The starting design is an antibody Fv that sits against the PH domain of human oxysterol-binding protein-related protein 6.

Target sequence: PDKHEGFMLKKRKWPLKGWHKRFFVLDNGMLKYSKAPLDIQKGKVHGSIDVGLSVMSIKKKARRIDLDTEEHIYHLKVKSQDWFDAWVSKLRHHRL

Starting design: VH: QVQLVQSGAEVKKPGASVKVSCKASGYTSIYYDIHWVRQAPGQGLEWVGWIELHGGYKFYAQKFRGRVTMTRDTSISTAYMELSRLRSDDTAVYYCARGDDYLDDFPFAYWGRGTLVTVSS VL: QAVLTQPPSVSGAPGQRVTISCTGSSSNSDGLESVHWYQQLPGTAPKLLIYGDSSRPSGVPDRFSGSKSGTSASLAITGLQAEDEADYYCQSYDFDLGEDVFGGGTQLTVL

This is the structural model for those sequences.
Amino acid sequence: PDKHEGFMLKKRKWPLKGWHKRFFVLDNGMLKYSKAPLDIQKGKVHGSIDVGLSVMSIKKKARRIDLDTEEHIYHLKVKSQDWFDAWVSKLRHHRL
Amino acid sequence: QVQLVQSGAEVKKPGASVKVSCKASGYTSIYYDIHWVRQAPGQGLEWVGWIELHGGYKFYAQKFRGRVTMTRDTSISTAYMELSRLRSDDTAVYYCARGDDYLDDFPFAYWGRGTLVTVSS
Amino acid sequence: QAVLTQPPSVSGAPGQRVTISCTGSSSNSDGLESVHWYQQLPGTAPKLLIYGDSSRPSGVPDRFSGSKSGTSASLAITGLQAEDEADYYCQSYDFDLGEDVFGGGTQLTVL
């Protein structure tokens, strides 16, 4: 019911630089991602983030969302203000 | 394999409105934006805006706000662009475009063939 | 970056190398966003040529290459051929405005 999905830009892990797009699915407090929707439909998950156990930081002007886990800080960027607002709202709901 | 099929050419008078369609076929995701880009005769490419098919989110370039409306029908994977209060300088080919699931950074990987809209008295 | 500036025209002889520049001003803290390049043959829709500054999609010959440094990007075409005669556009995204931006286009003439 509160599932949310769509593309966001994710910062590449060192030593690679830049941003690349990933398809994200948020469900039951877990944010999973893959290269494309078909991959995640097949269960091909490239990464998984427990939103409730992360520390979330927001930079509204830059449309950035940081999810800080024990292992890694995920840097996310959203191209549209409306889509960014939707993601922030949904992520907050899944943290409660 | 992805194709964007656009509606046929239109001839309109100044002051009228035009609605152009763009149907996505083949393997296609409804989570991508459909973008509209126009090109006046002998001129460059001009971005008009986008609509996201799944949620209906949309954004219009500042130049077109107040005259453009973008809508979609997800049941037939079709996006629409309507431009009102047409002027002679709106004469252009109107393209729709979208990205590819596996290409980074959202390039416009697929383009429709364009719809010529001619505005003349 | 509200404007991407390209030279209006460039020319070269067959077999030569030409470059097309694309210069923008940064409108956000990340500098110039990824630059994509499109080729438009007369009477046809644009075709993606280079994406993400320097990547070639399948089917684009390796004599086409792209690069970016700071607020400037460049498309290079080596081994120039008659069929390369076309208009070329750069495109980027302005995160602050939320708008995609095309350069003004460059008409390439093969002499």

All structures and binding changes here are computed, with nothing measured at the bench. Numbering runs sequentially along each chain. Binder residues are marked heavy or light, and the rest are the target's.

In CDR-H3, heavy D100 and L103 make backbone hydrogen bonds to K21, while heavy F106 lies against F7, L9, K21 and K79. Heavy Y31 covers E5 and F23, and CDR-H2 meets S80, D82 and W83. The light chain reaches R63, R64 and the stretch from K77 to K79. Each step modifies the parent sequence, the best design so far.

For binding to the target, heavy D104S is predicted to be strongly detrimental. The CDR-H3 aspartate rests against H20, and with serine the antibody cannot be placed reliably. H20 shares a strand with K21 and R22, so the acid probably suits these basic surroundings.

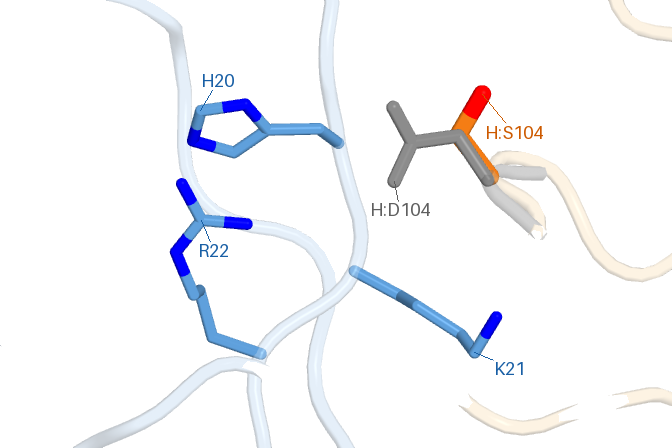
Heavy D104S overlaid on the parent's pose near H20, K21 and R22, with the old side chain gray, the new one orange and target residues blue. Throughout, dashed lines are the polar contacts of just the one model drawn; the description keeps to bonds found in a majority of the models.

With heavy Y102I/light Y93E applied, predicted binding is reduced. Heavy Y102 touches A36 and hydrogen-bonds to D39, while light Y93 lies along K79 and bonds to its backbone. The variant's placement is uncertain, and the loss of either tyrosine could be responsible.

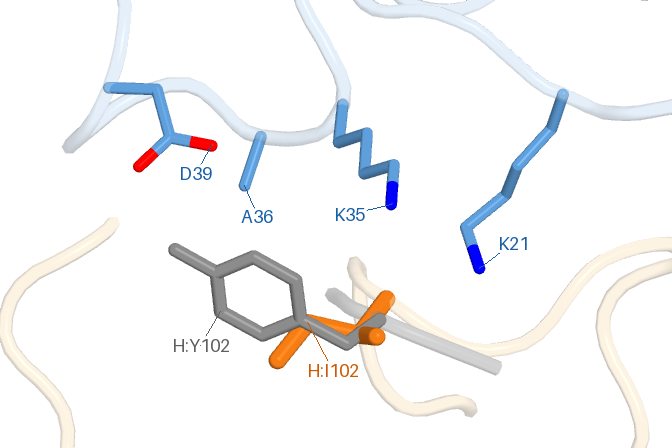
Heavy Y102I overlaid on the parent's pose near K21, K35, A36 and D39.

As far as modelled binding goes, heavy D104S/light D30E is very harmful. The parent's contacts here are heavy D104 with H20 and salt bridges from light D30, in CDR-L1, to R64 and K77. No dependable complex emerges, so the longer light-chain acid does not rescue the serine swap.

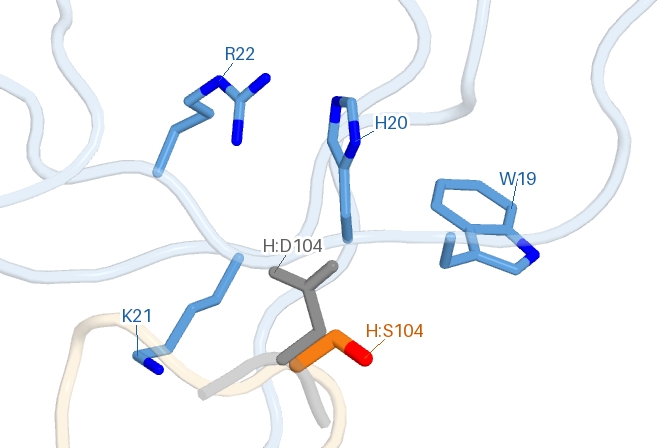
Heavy D104S overlaid on the parent's pose beside W19, H20, K21 and R22.

Heavy D101W/light D96Q lowers the expected affinity. Heavy D101 only grazes F7, K21 and K35 to P37, and light D96 brushes R63. The variant has no clear binding position. Both swaps remove an acid near basic residues, which may matter, as may the tryptophan's bulk.

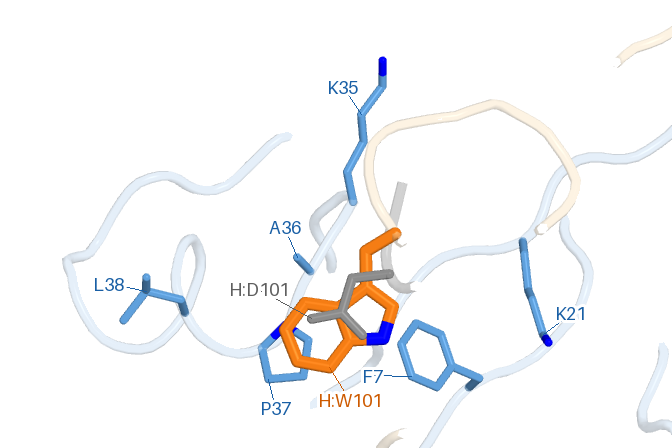
Heavy D101W with F7, K21 and K35 to L38.

The binder is next altered by heavy Y31F/D33P, and its predicted grip tightens. In CDR-H1, heavy F31 gives up the hydrogen bond to E5 but still lies against E5 and F23, and it adds P37. Heavy P33 meets W83, where the aspartate had no lasting contact.

Heavy T28 and Y32 also settle onto P37, and heavy D104 pairs backbone to backbone with K21, though light F95 lets go of L9 and K79. A less polar loop plausibly suits this surface of aromatic and proline rings, but neither swap is tested alone. The pair enters the parent sequence.

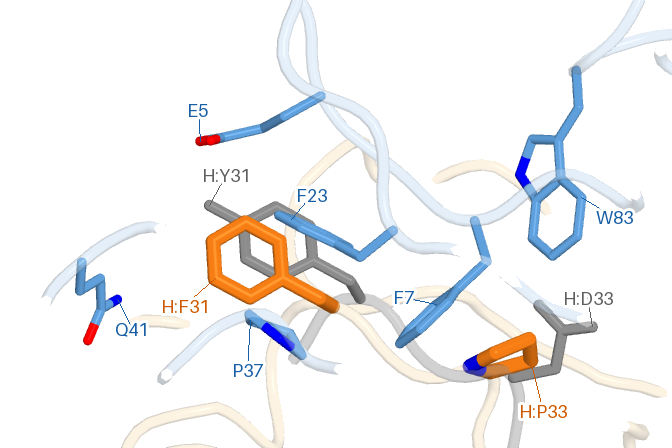
Heavy Y31F/D33P with E5, F23, P37 and W83.

For predicted binding, heavy T28F is severely detrimental. This CDR-H1 threonine fits against the helical residues P37 and L38, and phenylalanine leaves the complex poorly defined. The spot may lack room for a ring.

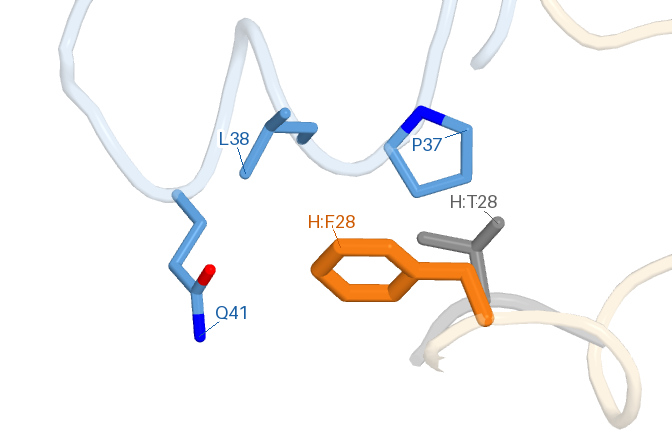
Heavy T28F beside P37, L38 and Q41.

With light Y93D applied, binding is expected to be roughly maintained. The CDR-L3 aspartate stays against K79, trading the tyrosine's bond to that backbone for a salt bridge. Light D100 also pairs with K79, and light F95 shifts its packing from A62 and R63 to V78. Charge pairing seems to offset what is lost, and the swap is not kept.

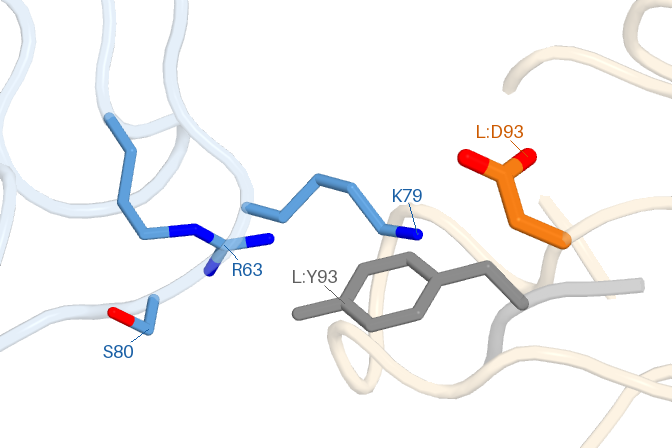
Light Y93D with R63, K79 and S80.

As far as computed binding goes, heavy G55R/F106L is a large setback. Heavy G55 in CDR-H2 has no consistent contact, whereas heavy F106 spans F7, L9, K21 and K79. The variant finds no convincing fit. Leucine may cover that patch less well, or arginine may disturb a loop that relies on glycine's flexibility.

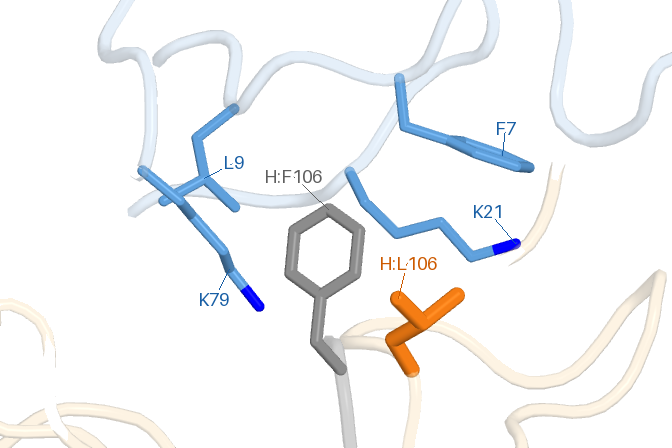
Heavy F106L among F7, L9, K21 and K79.

Heavy H54F/Y57F, both in CDR-H2, lowers predicted affinity. Heavy position 54 skims E5 with either ring. Heavy F57 keeps the tyrosine's contacts with D82 and A86 but loses W83. Reduced coverage of that helix could explain the drop, though the two swaps are not separated.

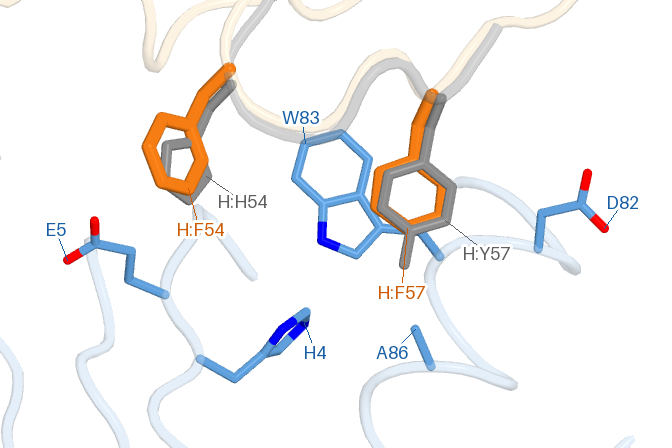
Heavy H54F/Y57F with H4, E5, D82, W83 and A86.

Altered by heavy Y102D/D105E, the binder has a far looser modelled grip. In the parent, heavy Y102 lies across K35, A36 and D39 and bonds to D39, while heavy D105 just reaches K21. The new contacts cannot be read reliably, but an acid facing D39 would likely add repulsion to the loss of the ring.

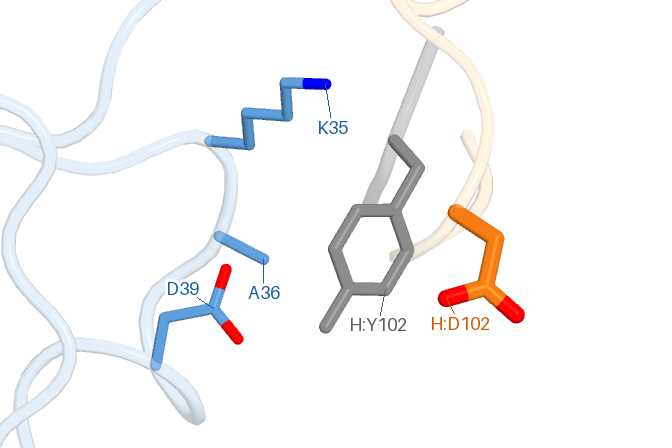
Heavy Y102D with K35, A36 and D39.

For binding to the target, heavy W50L/D101N is computed to be highly detrimental. Heavy W50 rests on S80 and W83, and heavy D101 on A36. With no trustworthy placement for the variant, lost aromatic surface and lost charge both remain possible causes.

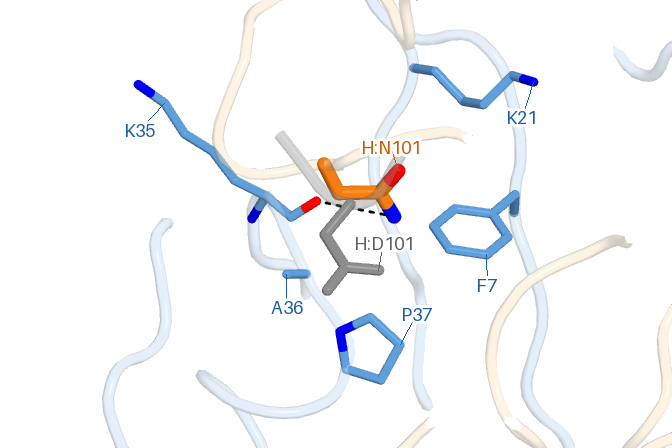
Heavy D101N near K21, K35, A36 and P37.

With heavy F31W/W50Q applied, predicted binding is sharply reduced. The parent has heavy F31 on E5, F23 and P37 and heavy W50 on S80 and W83, while the variant's arrangement is unresolved. A second poor result without heavy W50 suggests that this ring matters, although crowding at heavy position 31 could contribute.

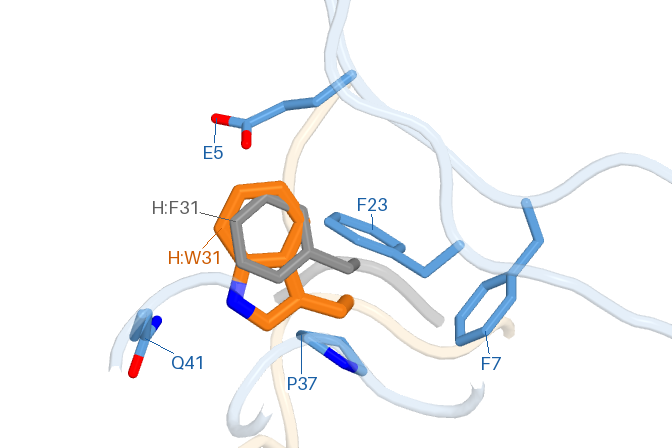
Heavy F31W with E5, F7, F23 and P37.

As far as expected binding goes, heavy D100W is very damaging. The aspartate bonds to K21 through its backbone, which tryptophan could do in principle, yet no reliable complex results. The side chain may help maintain the shape or charge of CDR-H3.

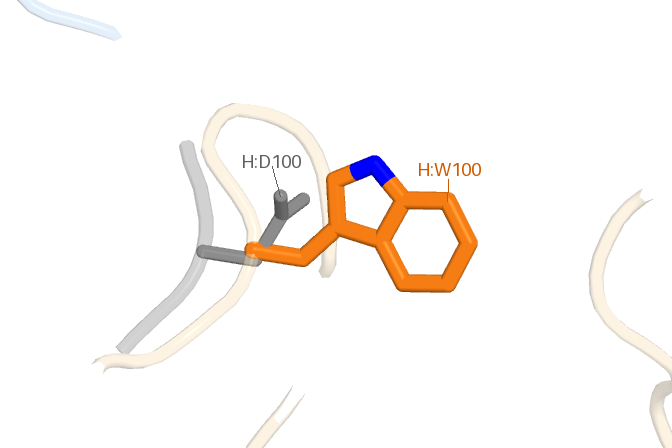
Heavy D100W, with no target residue close enough to be drawn.

Heavy G99E raises predicted affinity greatly. The glycine, at the start of CDR-H3, has no persistent contact, and the glutamate only grazes K21. Heavy D105 gains a backbone hydrogen bond to K21 as heavy L103 loses its own. Light F95 picks up V78, while heavy E52 leaves W83 and heavy F106 leaves F7.

These exchanges do not readily explain so large a gain. Extra negative charge near K21 may help, as may a less flexible loop. The swap joins heavy Y31F/D33P in the parent sequence.

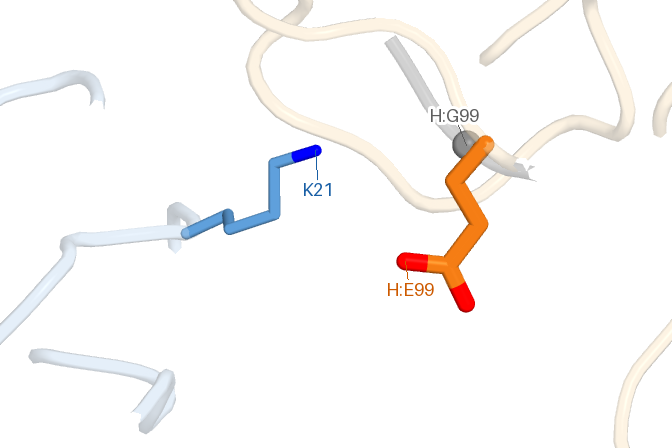
Heavy G99E with K21.

Heavy Y27L/Y102F loosens the computed grip considerably. Heavy L27 in CDR-H1 loses the tyrosine's faint touch on Q41. Heavy F102 keeps only A36, giving up K35 and D39 along with the hydrogen bond. Light D30 and E33 gain salt bridges to K77 without making up the difference. The missing hydroxyl at heavy position 102 is a plausible cause, though it is not isolated.

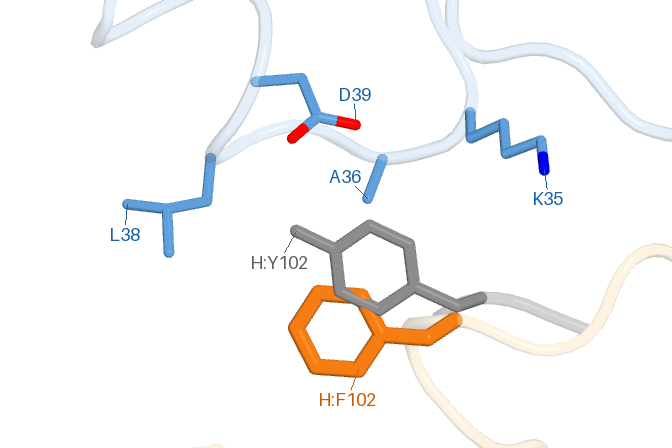
Heavy Y102F with K35, A36, L38 and D39.

For predicted binding, heavy Y27N/D101E is about neutral, and it is not carried forward. Heavy N27 loses the slight contact with Q41, and heavy E101 skims K21, K35 and A36 just as the aspartate does. Keeping the charge may be enough there. Heavy Y27 appears dispensable, which adds to the suspicion on heavy Y102F in the previous step.

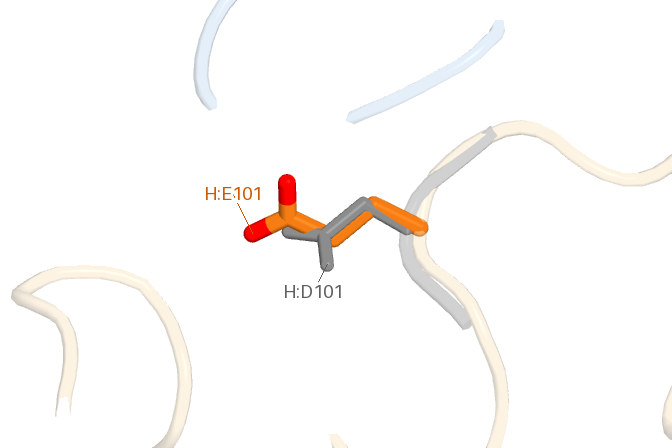
Heavy D101E, with no target residue near enough to be shown.

With heavy D101Y/Y102H applied, modelled binding falls steeply. The swaps remove an acid lying near K21, K35 and A36 and the tyrosine that bonds to D39. No secure placement remains. Histidine can form hydrogen bonds, but it may be too short to reproduce this one.

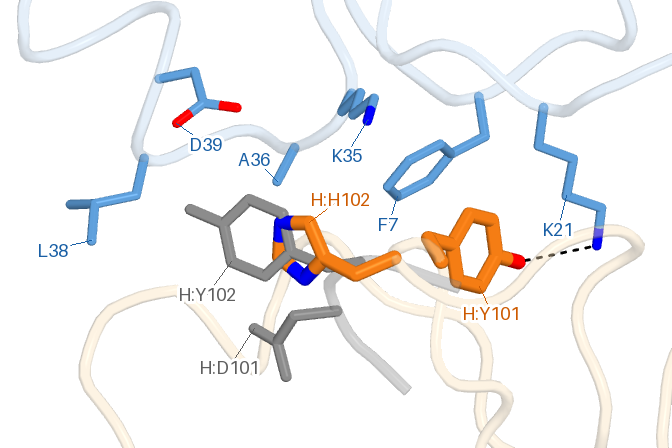
Heavy D101Y/Y102H with K21, K35, A36 and D39.

As far as predicted binding goes, heavy Y32R/Y102H is strongly detrimental. Heavy Y32 covers F7 and P37 in the parent, and heavy Y102 covers K35, A36 and D39. The variant's contacts are uncertain, but arginine would bring charge to a nonpolar patch, on top of any cost of the histidine.

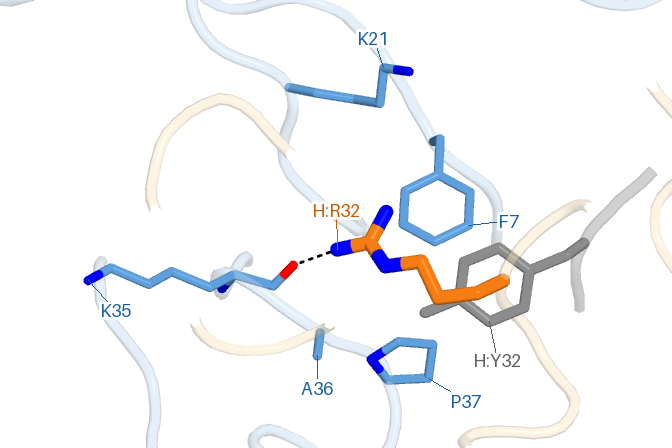
Heavy Y32R near F7, K21 and P37.

The best design overall carries heavy Y31F/D33P/G99E. It is predicted to bind far better than the start, with moderate confidence in the modelled interface.

Final design: VH: QVQLVQSGAEVKKPGASVKVSCKASGYTSIFYPIHWVRQAPGQGLEWVGWIELHGGYKFYAQKFRGRVTMTRDTSISTAYMELSRLRSDDTAVYYCAREDDYLDDFPFAYWGRGTLVTVSS VL: QAVLTQPPSVSGAPGQRVTISCTGSSSNSDGLESVHWYQQLPGTAPKLLIYGDSSRPSGVPDRFSGSKSGTSASLAITGLQAEDEADYYCQSYDFDLGEDVFGGGTQLTVL

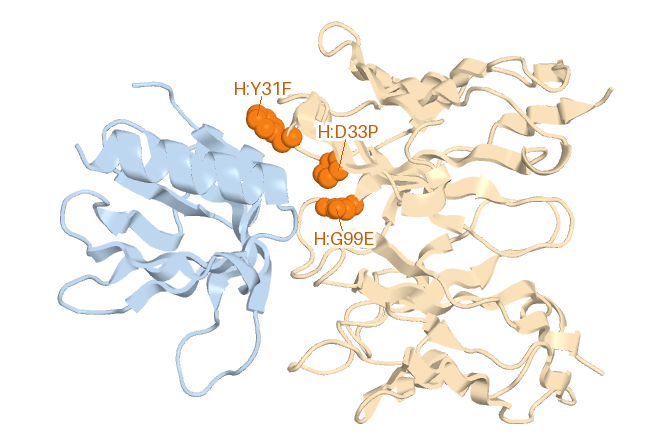
The final complex, with the target pale blue, the binder pale orange and side chains that differ from the start as orange spheres.

The predictions favor an acidic CDR-H3 around the target's K21. That means glutamate at heavy position 99 and aspartate at heavy positions 100 and 104, with heavy D104 forming salt bridges to R12 and R22 in the final model. Either acid appears to serve at heavy position 101. In CDR-H1, they favor the nonpolar pair of heavy F31 and P33 against F23, P37 and W83, with compact heavy T28 beside L38.

Aromatic residues carry much of the remaining interface. Heavy Y102 seems to need both ring and hydroxyl to engage D39, and heavy Y32, W50, Y57 and F106 look worth keeping, although all this evidence comes from paired swaps. Light F95 lies against A62, R63, K77 and V78 but is untested, and light position 93 can meet K79 with tyrosine or aspartate. The predictions argue against bulky rings at heavy positions 28 and 100, stripping acids from CDR-H3, and replacing heavy Y102 even with a similar ring.